Biochemist: An arginine on a helix of muconolactone Delta-isomerase from Ornithinimicrobium sits in the middle of the site this antibody Fv is modelled against.

The target sequence: MLYMVRMQVNLPPDLDPDLRERLVAAEKEYSQGLQREGKIAGIWRVSGQFANYCLFDVADHEELHACVSGLPMFGWISTQVEALSRHPNAIG

The starting design: VH: EVTLKESGPALVKPTQTLTLTCTFSGFPLNALVEAIGWIRQPPGKALEWLANIFSDDKKHYNPSLKNRLTISKDTSKNQVVLTMTNMDPVDTATYYCARIFFYYVDVWGQGTMVTVSS VL: DIQMTQSPSSLSASVGDRVTITCLASEDIYKFLAWYQQKPGKAPKLLIYAAAQLQSGVPSRFSGSGSGTDYTLTISSLQPEDFATYYCQQYYRSPTTFGGGTKVEIK

Backbone model:
Amino acid sequence: MLYMVRMQVNLPPDLDPDLRERLVAAEKEYSQGLQREGKIAGIWRVSGQFANYCLFDVADHEELHACVSGLPMFGWISTQVEALSRHPNAIG
Amino acid sequence: EVTLKESGPALVKPTQTLTLTCTFSGFPLNALVEAIGWIRQPPGKALEWLANIFSDDKKHYNPSLKNRLTISKDTSKNQVVLTMTNMDPVDTATYYCARIFFYYVDVWGQGTMVTVSS
Amino acid sequence: DIQMTQSPSSLSASVGDRVTITCLASEDIYKFLAWYQQKPGKAPKLLIYAAAQLQSGVPSRFSGSGSGTDYTLTISSLQPEDFATYYCQQYYRSPTTFGGGTKVEIK
């Protein structure tokens, strides 16, 4: 099942640079792990914002929640979730 | 299994230098988010953070201890060493070694009691 | 330094009670807060990180909430093994600092 998730990152602007660096590195490693497992099918920067669209390919909303809630930045992310169905005009 | 074990003297005289060793196992201390740290607790009192050393060798110290602290690691021995100079009876506490994630503690050692008296 | 004020300093409760412990930071800590449980003669144990994230293996009766300067640990139905001292910790600013603790005693 496909889910498009918009994630807005809300870290404080004066966050300790060392803590920020470590948090960003952990987030990157976690999200790349989900991509290798095929659970994230795509990830894109919202141009000009500290936000992304992340396309999840998971079994259901319970697995989606487990993946999203496991993000190191989860406590500082606002999410919007849209479940997607196959479009009849899709090629393949 | 992640374990941390503190070792060092149980009794130190005032003005002496305390050296504590933490031997850790069950993780390689190689992730950027990981550190080994030291926290102490005087009898019946609150916890006080002392120092951290991260996997990339970055070190942080509690500034209230006026540069009395030195932390180092030897990853070939799975050890982290804390040195605290000019010990005083107010430094009597249980000293914990700890695995640190993003500056919070996810695994604590059992602690070692250090008494400072004449 | 960020001061952490924990209240109450102690409370008496019965098994099955809902227990609420509060932690007040001297400035905004942006949910960089952890909760620990400590039983007599034992090392502390992590319960909650990032203000509301439950550590693996911790029972679901424990929950955390709050933002800004005000944070709360809740035990929805107190069990015999929950009689302990609870500490909060801010990790937003160095030096990381702990609350004074809340002792939960059997009534």

What surrounds that arginine?

Structural biologist: Target R22 meets aliphatic, aromatic and acidic side chains from VH, while VL covers a neighbouring hydrophobic patch of P12, L15, L19 and W76. Binder residues carry VH or VL, the rest are the target's, and numbering is sequential along each chain. Nothing here is measured: structures and binding outcomes are all computed.

Biochemist: Does VH V33A improve binding, or is it a liability?

Structural biologist: It improves predicted binding and becomes the working design. In CDR-H1, the valine rests against R22 and A26, which alanine hardly reaches. Neighbouring VH L32 gains contact with E21, so the smaller side chain may let the loop settle better against the helix.

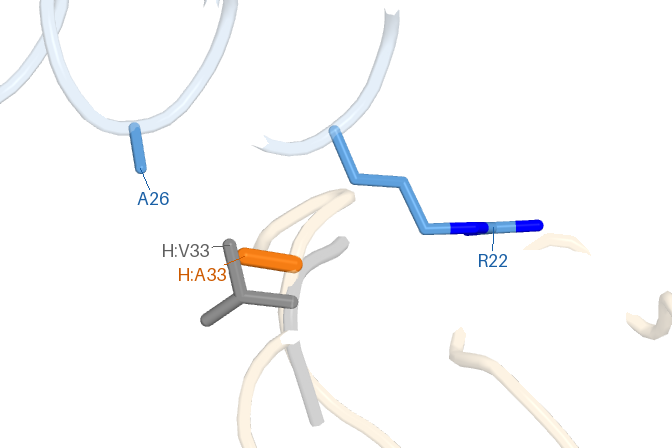
VH V33A near target R22 and A26, with the old side chain gray, the new one orange and target residues blue. The close-ups each come from a single predicted structure, whose polar contacts are dashed; the text counts only contacts that most of the models share.

Biochemist: Is the VH A31K/VL Y30H mutant worth pursuing?

Structural biologist: Yes, it is predicted to bind better, and both substitutions join the working design. In CDR-H1, alanine only grazes E29, whereas lysine lies against it and forms a salt bridge. In CDR-L1, histidine keeps the tyrosine's contact with P12 and the backbone hydrogen bond to W76. The new charge pair is a plausible cause, but the substitutions arrive together, so neither can take the credit.

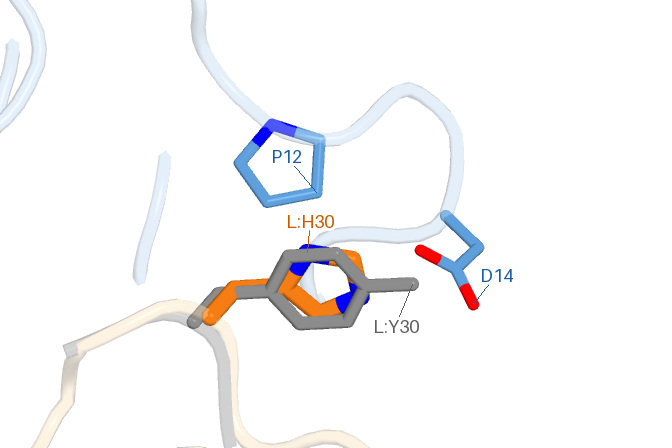
VL Y30H near target P12 and D14.

Biochemist: Does VL F32G do anything to binding at all?

Structural biologist: Yes, it greatly weakens predicted binding, so phenylalanine stays. This CDR-L1 ring sits against P12, L15, L19 and W76, while glycine makes no lasting contact. VL K31 and VL A50 also lose W76, and VH L32 loses E21. The ring probably both fills the hydrophobic patch and steadies the surrounding interface.

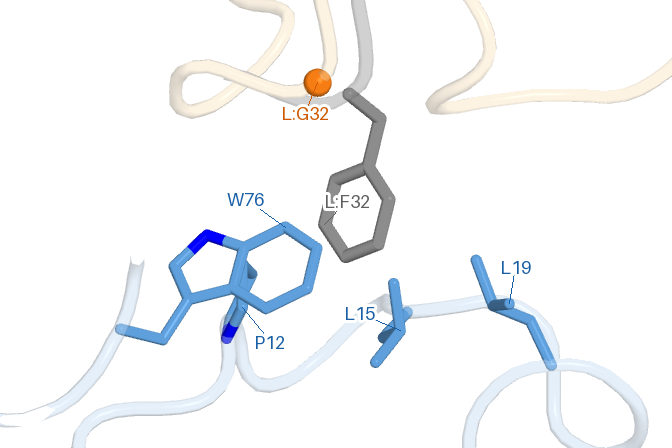
VL F32G with target P12, L15, L19 and W76.

Biochemist: Judge VL Y92R: does binding drop?

Structural biologist: Yes, it drops sharply in the prediction, and the mutant is set aside. The CDR-L3 tyrosine covers P12 and L15 and hydrogen-bonds to D14. Arginine still touches P12 and L15 and forms a salt bridge with D14, but VL R93 loses its hydrogen bond to the D14 backbone. I infer that a flexible cation suits this surface less well than a ring and may disturb the arginine next door.

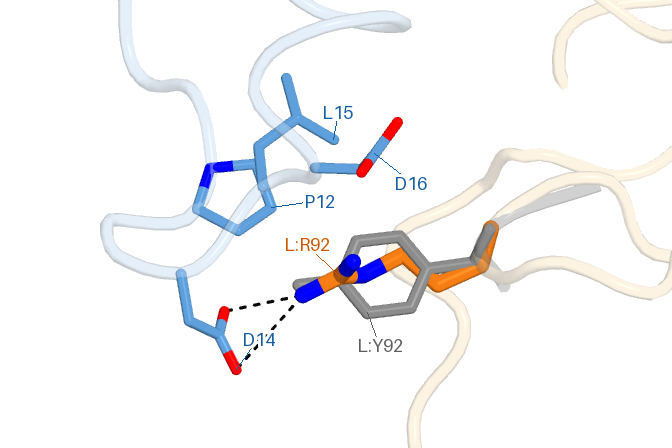
VL Y92R with target P12, D14, L15 and D16.

Biochemist: True or false: VL K31R would boost affinity.

Structural biologist: False; predicted affinity stays level, and lysine remains. The CDR-L1 lysine leans on W76, while arginine only brushes G75 and W76. That particular contact seems to contribute little.

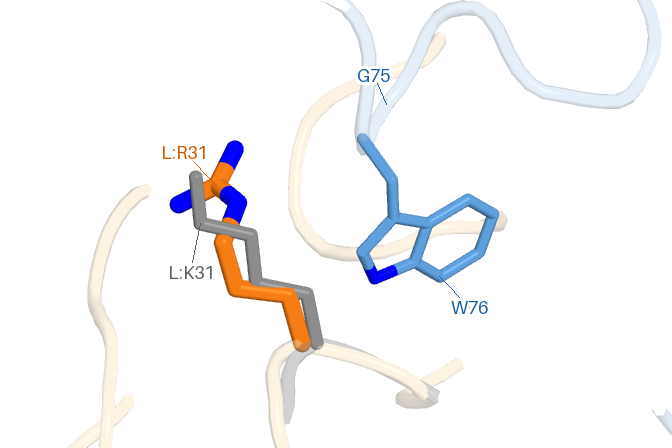
VL K31R beside target G75 and W76.

Biochemist: Could VH F54I cost the binder some of its grip?

Structural biologist: Yes, the modelled grip loosens, so the working design is unchanged. Both side chains contact R22 from CDR-H2. Elsewhere, VH L32 loses E21 and VL F32 gains L23. A flat aromatic face can interact favorably with arginine's charged group, and isoleucine's lack of one may explain the cost.

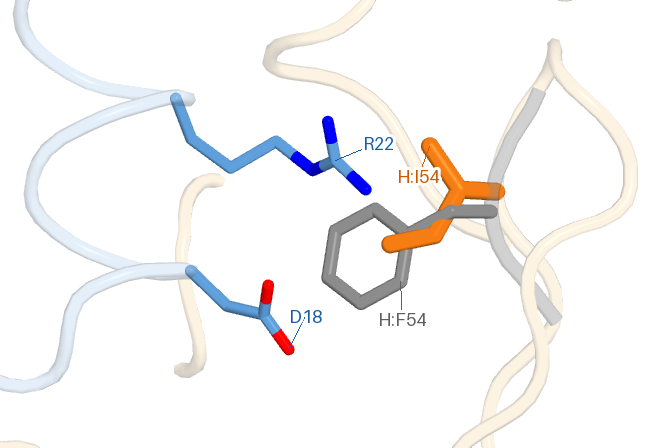
VH F54I near target D18 and R22.

Biochemist: Is VL R93A an improvement or a liability?

Structural biologist: A predicted liability, so it is not kept. This CDR-L3 arginine holds D14 through a salt bridge and a hydrogen bond to its backbone, whereas alanine has no stable target contact. Removing a long, positive side chain near that acidic loop is probably what hurts.

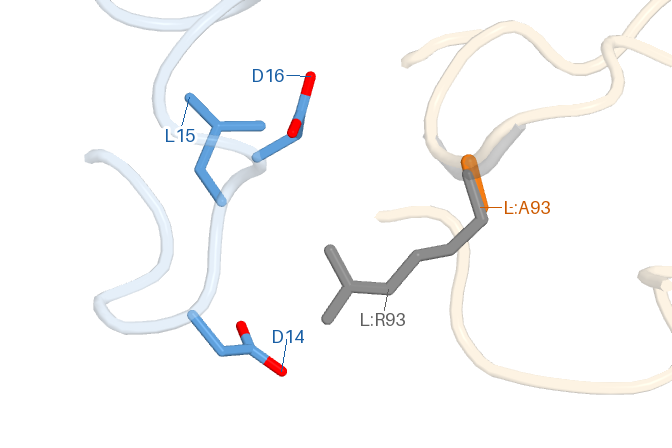
VL R93A with target D14, L15 and D16.

Biochemist: Is VL Y91F worth pursuing?

Structural biologist: Not for binding, which is predicted to be unchanged, so tyrosine stays. It only skims L19 and W76 from CDR-L3, and phenylalanine skims just L19. VL K31 also slips off W76. The hydroxyl appears dispensable.

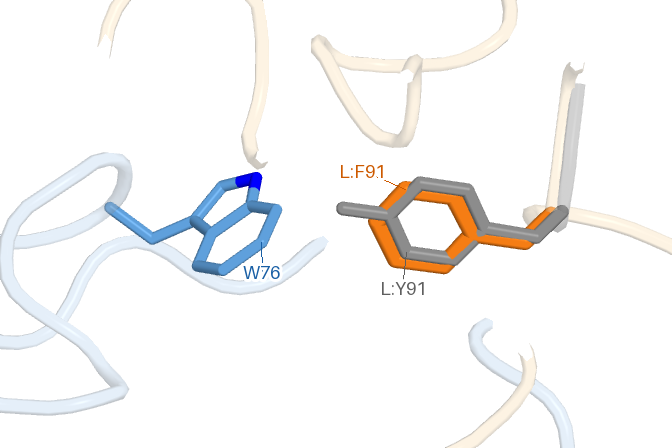
VL Y91F beside target W76.

Biochemist: Does VH Y103N affect binding at all?

Structural biologist: Not really; it is computed to be neutral and is not carried forward. The CDR-H3 tyrosine hydrogen-bonds to D18 and rests on L19. Asparagine gives up that bond and scarcely meets L19, while VL F32 gains L23. Either the tyrosine's contacts are worth little or that gain offsets them.

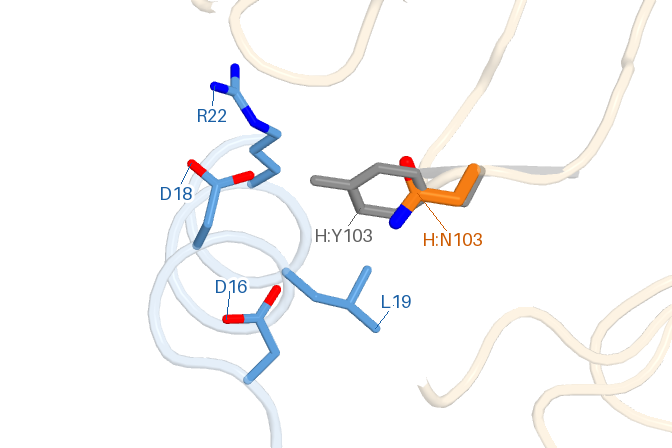
VH Y103N with target D16, D18, L19 and R22.

Biochemist: And with VH F54W, does binding drop?

Structural biologist: No, predicted binding holds steady, and the working design keeps phenylalanine. Tryptophan lies against R22 as phenylalanine does. Set beside the isoleucine mutant, this suggests that an aromatic face matters here and that a larger one adds nothing.

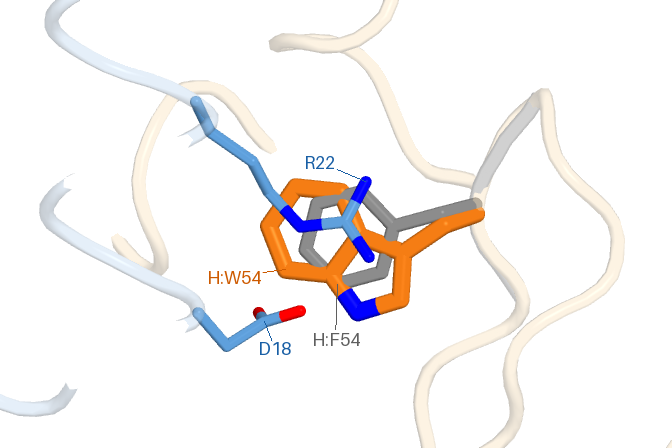
VH F54W near target D18 and R22.

Biochemist: True or false: VH L32Y would raise affinity.

Structural biologist: False; expected affinity is about the same, so leucine stays. Both residues contact E21, R22 and A25 from CDR-H1 and make a backbone hydrogen bond to R22. Tyrosine adds a hydrogen bond to E21, which may merely replace bonds those groups would make with water.

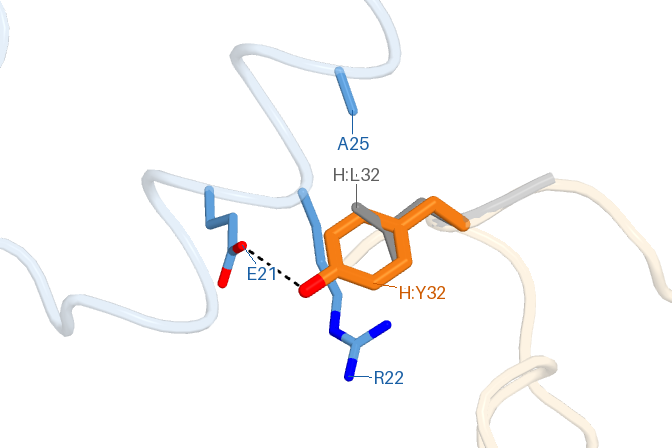
VH L32Y with target E21, R22 and A25.

Biochemist: Could VH D56H loosen the binder's hold?

Structural biologist: Yes, the predicted hold weakens, and aspartate is retained. It forms a salt bridge with R22 from CDR-H2, whereas histidine makes only glancing contact. VL F32 gains L23, but that apparently cannot make up for the lost charge pair.

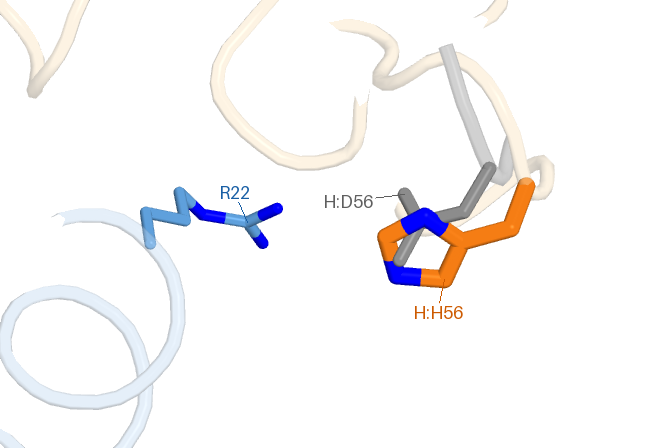
VH D56H beside target R22.

Biochemist: Does VL Y91S help binding or harm it?

Structural biologist: Neither; the prediction is neutral, and the working design stands. Tyrosine's faint contacts with L19 and W76 shrink to serine's faint contact with L19. Contacts shift across CDR-H3: VH F101 gains A26, VH F102 loses R22, and VH Y103 trades its D18 hydrogen bond for contact with W76. These changes may roughly cancel.

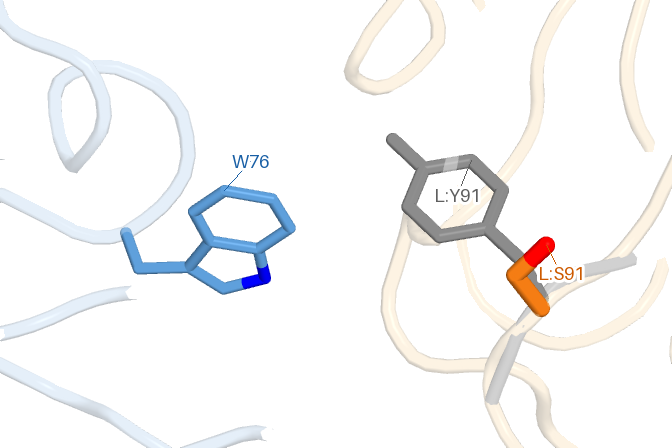
VL Y91S beside target W76.

Biochemist: Is the VH F102L mutant worth pursuing?

Structural biologist: Yes, it is predicted to bind better and becomes the working design. The CDR-H3 phenylalanine touches L19, R22, L23, A26 and P72, while leucine keeps only R22, L23 and A26. The contacts alone don't explain the gain, though leucine may fit against the helix with less strain.

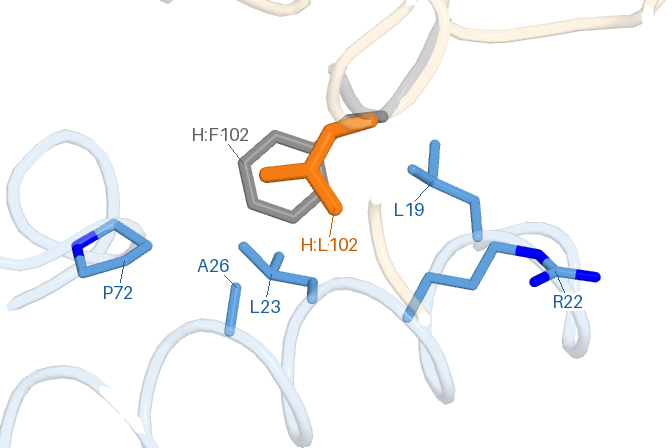
VH F102L with target L19, R22, L23, A26 and P72.

Biochemist: Does VL R93K do anything to binding?

Structural biologist: Not really, it is neutral in the prediction, so arginine stays. Lysine loses both the salt bridge and the backbone hydrogen bond with D14, and forms no persistent contact instead. Alanine loses the same interactions and fares worse, so contacts don't explain the difference. Positive charge near the acidic loop may be enough.

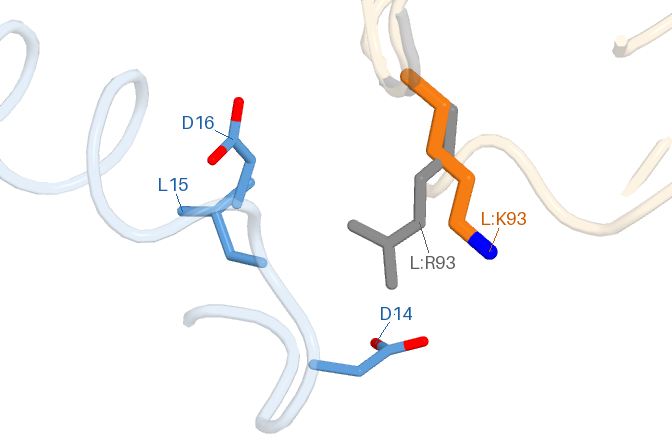
VL R93K with target D14, L15 and D16.

Biochemist: Which design comes out best overall?

Structural biologist: The one carrying VH A31K/V33A/F102L and VL Y30H. It is predicted to bind far better than the start, and its interface is modelled with confidence.

Its sequence: VH: EVTLKESGPALVKPTQTLTLTCTFSGFPLNKLAEAIGWIRQPPGKALEWLANIFSDDKKHYNPSLKNRLTISKDTSKNQVVLTMTNMDPVDTATYYCARIFLYYVDVWGQGTMVTVSS VL: DIQMTQSPSSLSASVGDRVTITCLASEDIHKFLAWYQQKPGKAPKLLIYAAAQLQSGVPSRFSGSGSGTDYTLTISSLQPEDFATYYCQQYYRSPTTFGGGTKVEIK

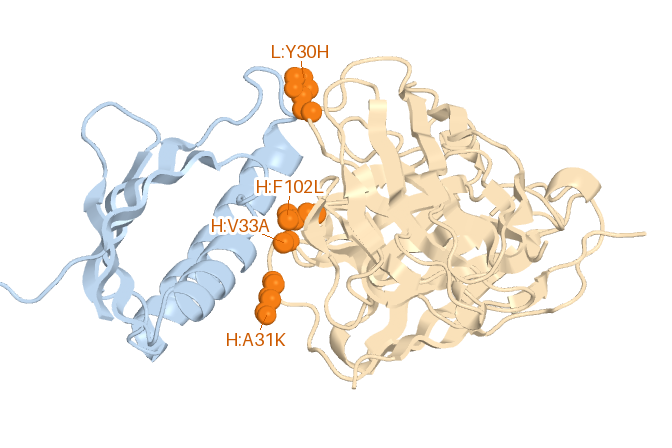
The final complex, with the target pale blue, the binder pale orange and side chains that differ from the start as orange spheres.

Biochemist: So what does this target want from a binder?

Structural biologist: The predictions favor aromatic rings at VL 32 and VL 92 over the hydrophobic patch around P12 and L15; glycine at the former and arginine at the latter are the costliest substitutions. Around R22, they favor an aromatic at VH 54 and aspartate at VH 56. Along that helix, smaller hydrophobic residues do better at VH 33 and VH 102, namely alanine and leucine. Near D14, VL 93 appears to want a positive charge. Lysine at VH 31, facing E29, and histidine at VL 30 are supported only as a pair.

VL 31, VL 91, VH 32 and VH 103 tolerate the substitutions tried, without predicted gain. The predictions argue against uncovering the hydrophobic patch, depriving R22 of its aromatic or acidic partner, or removing the charge at VL 93.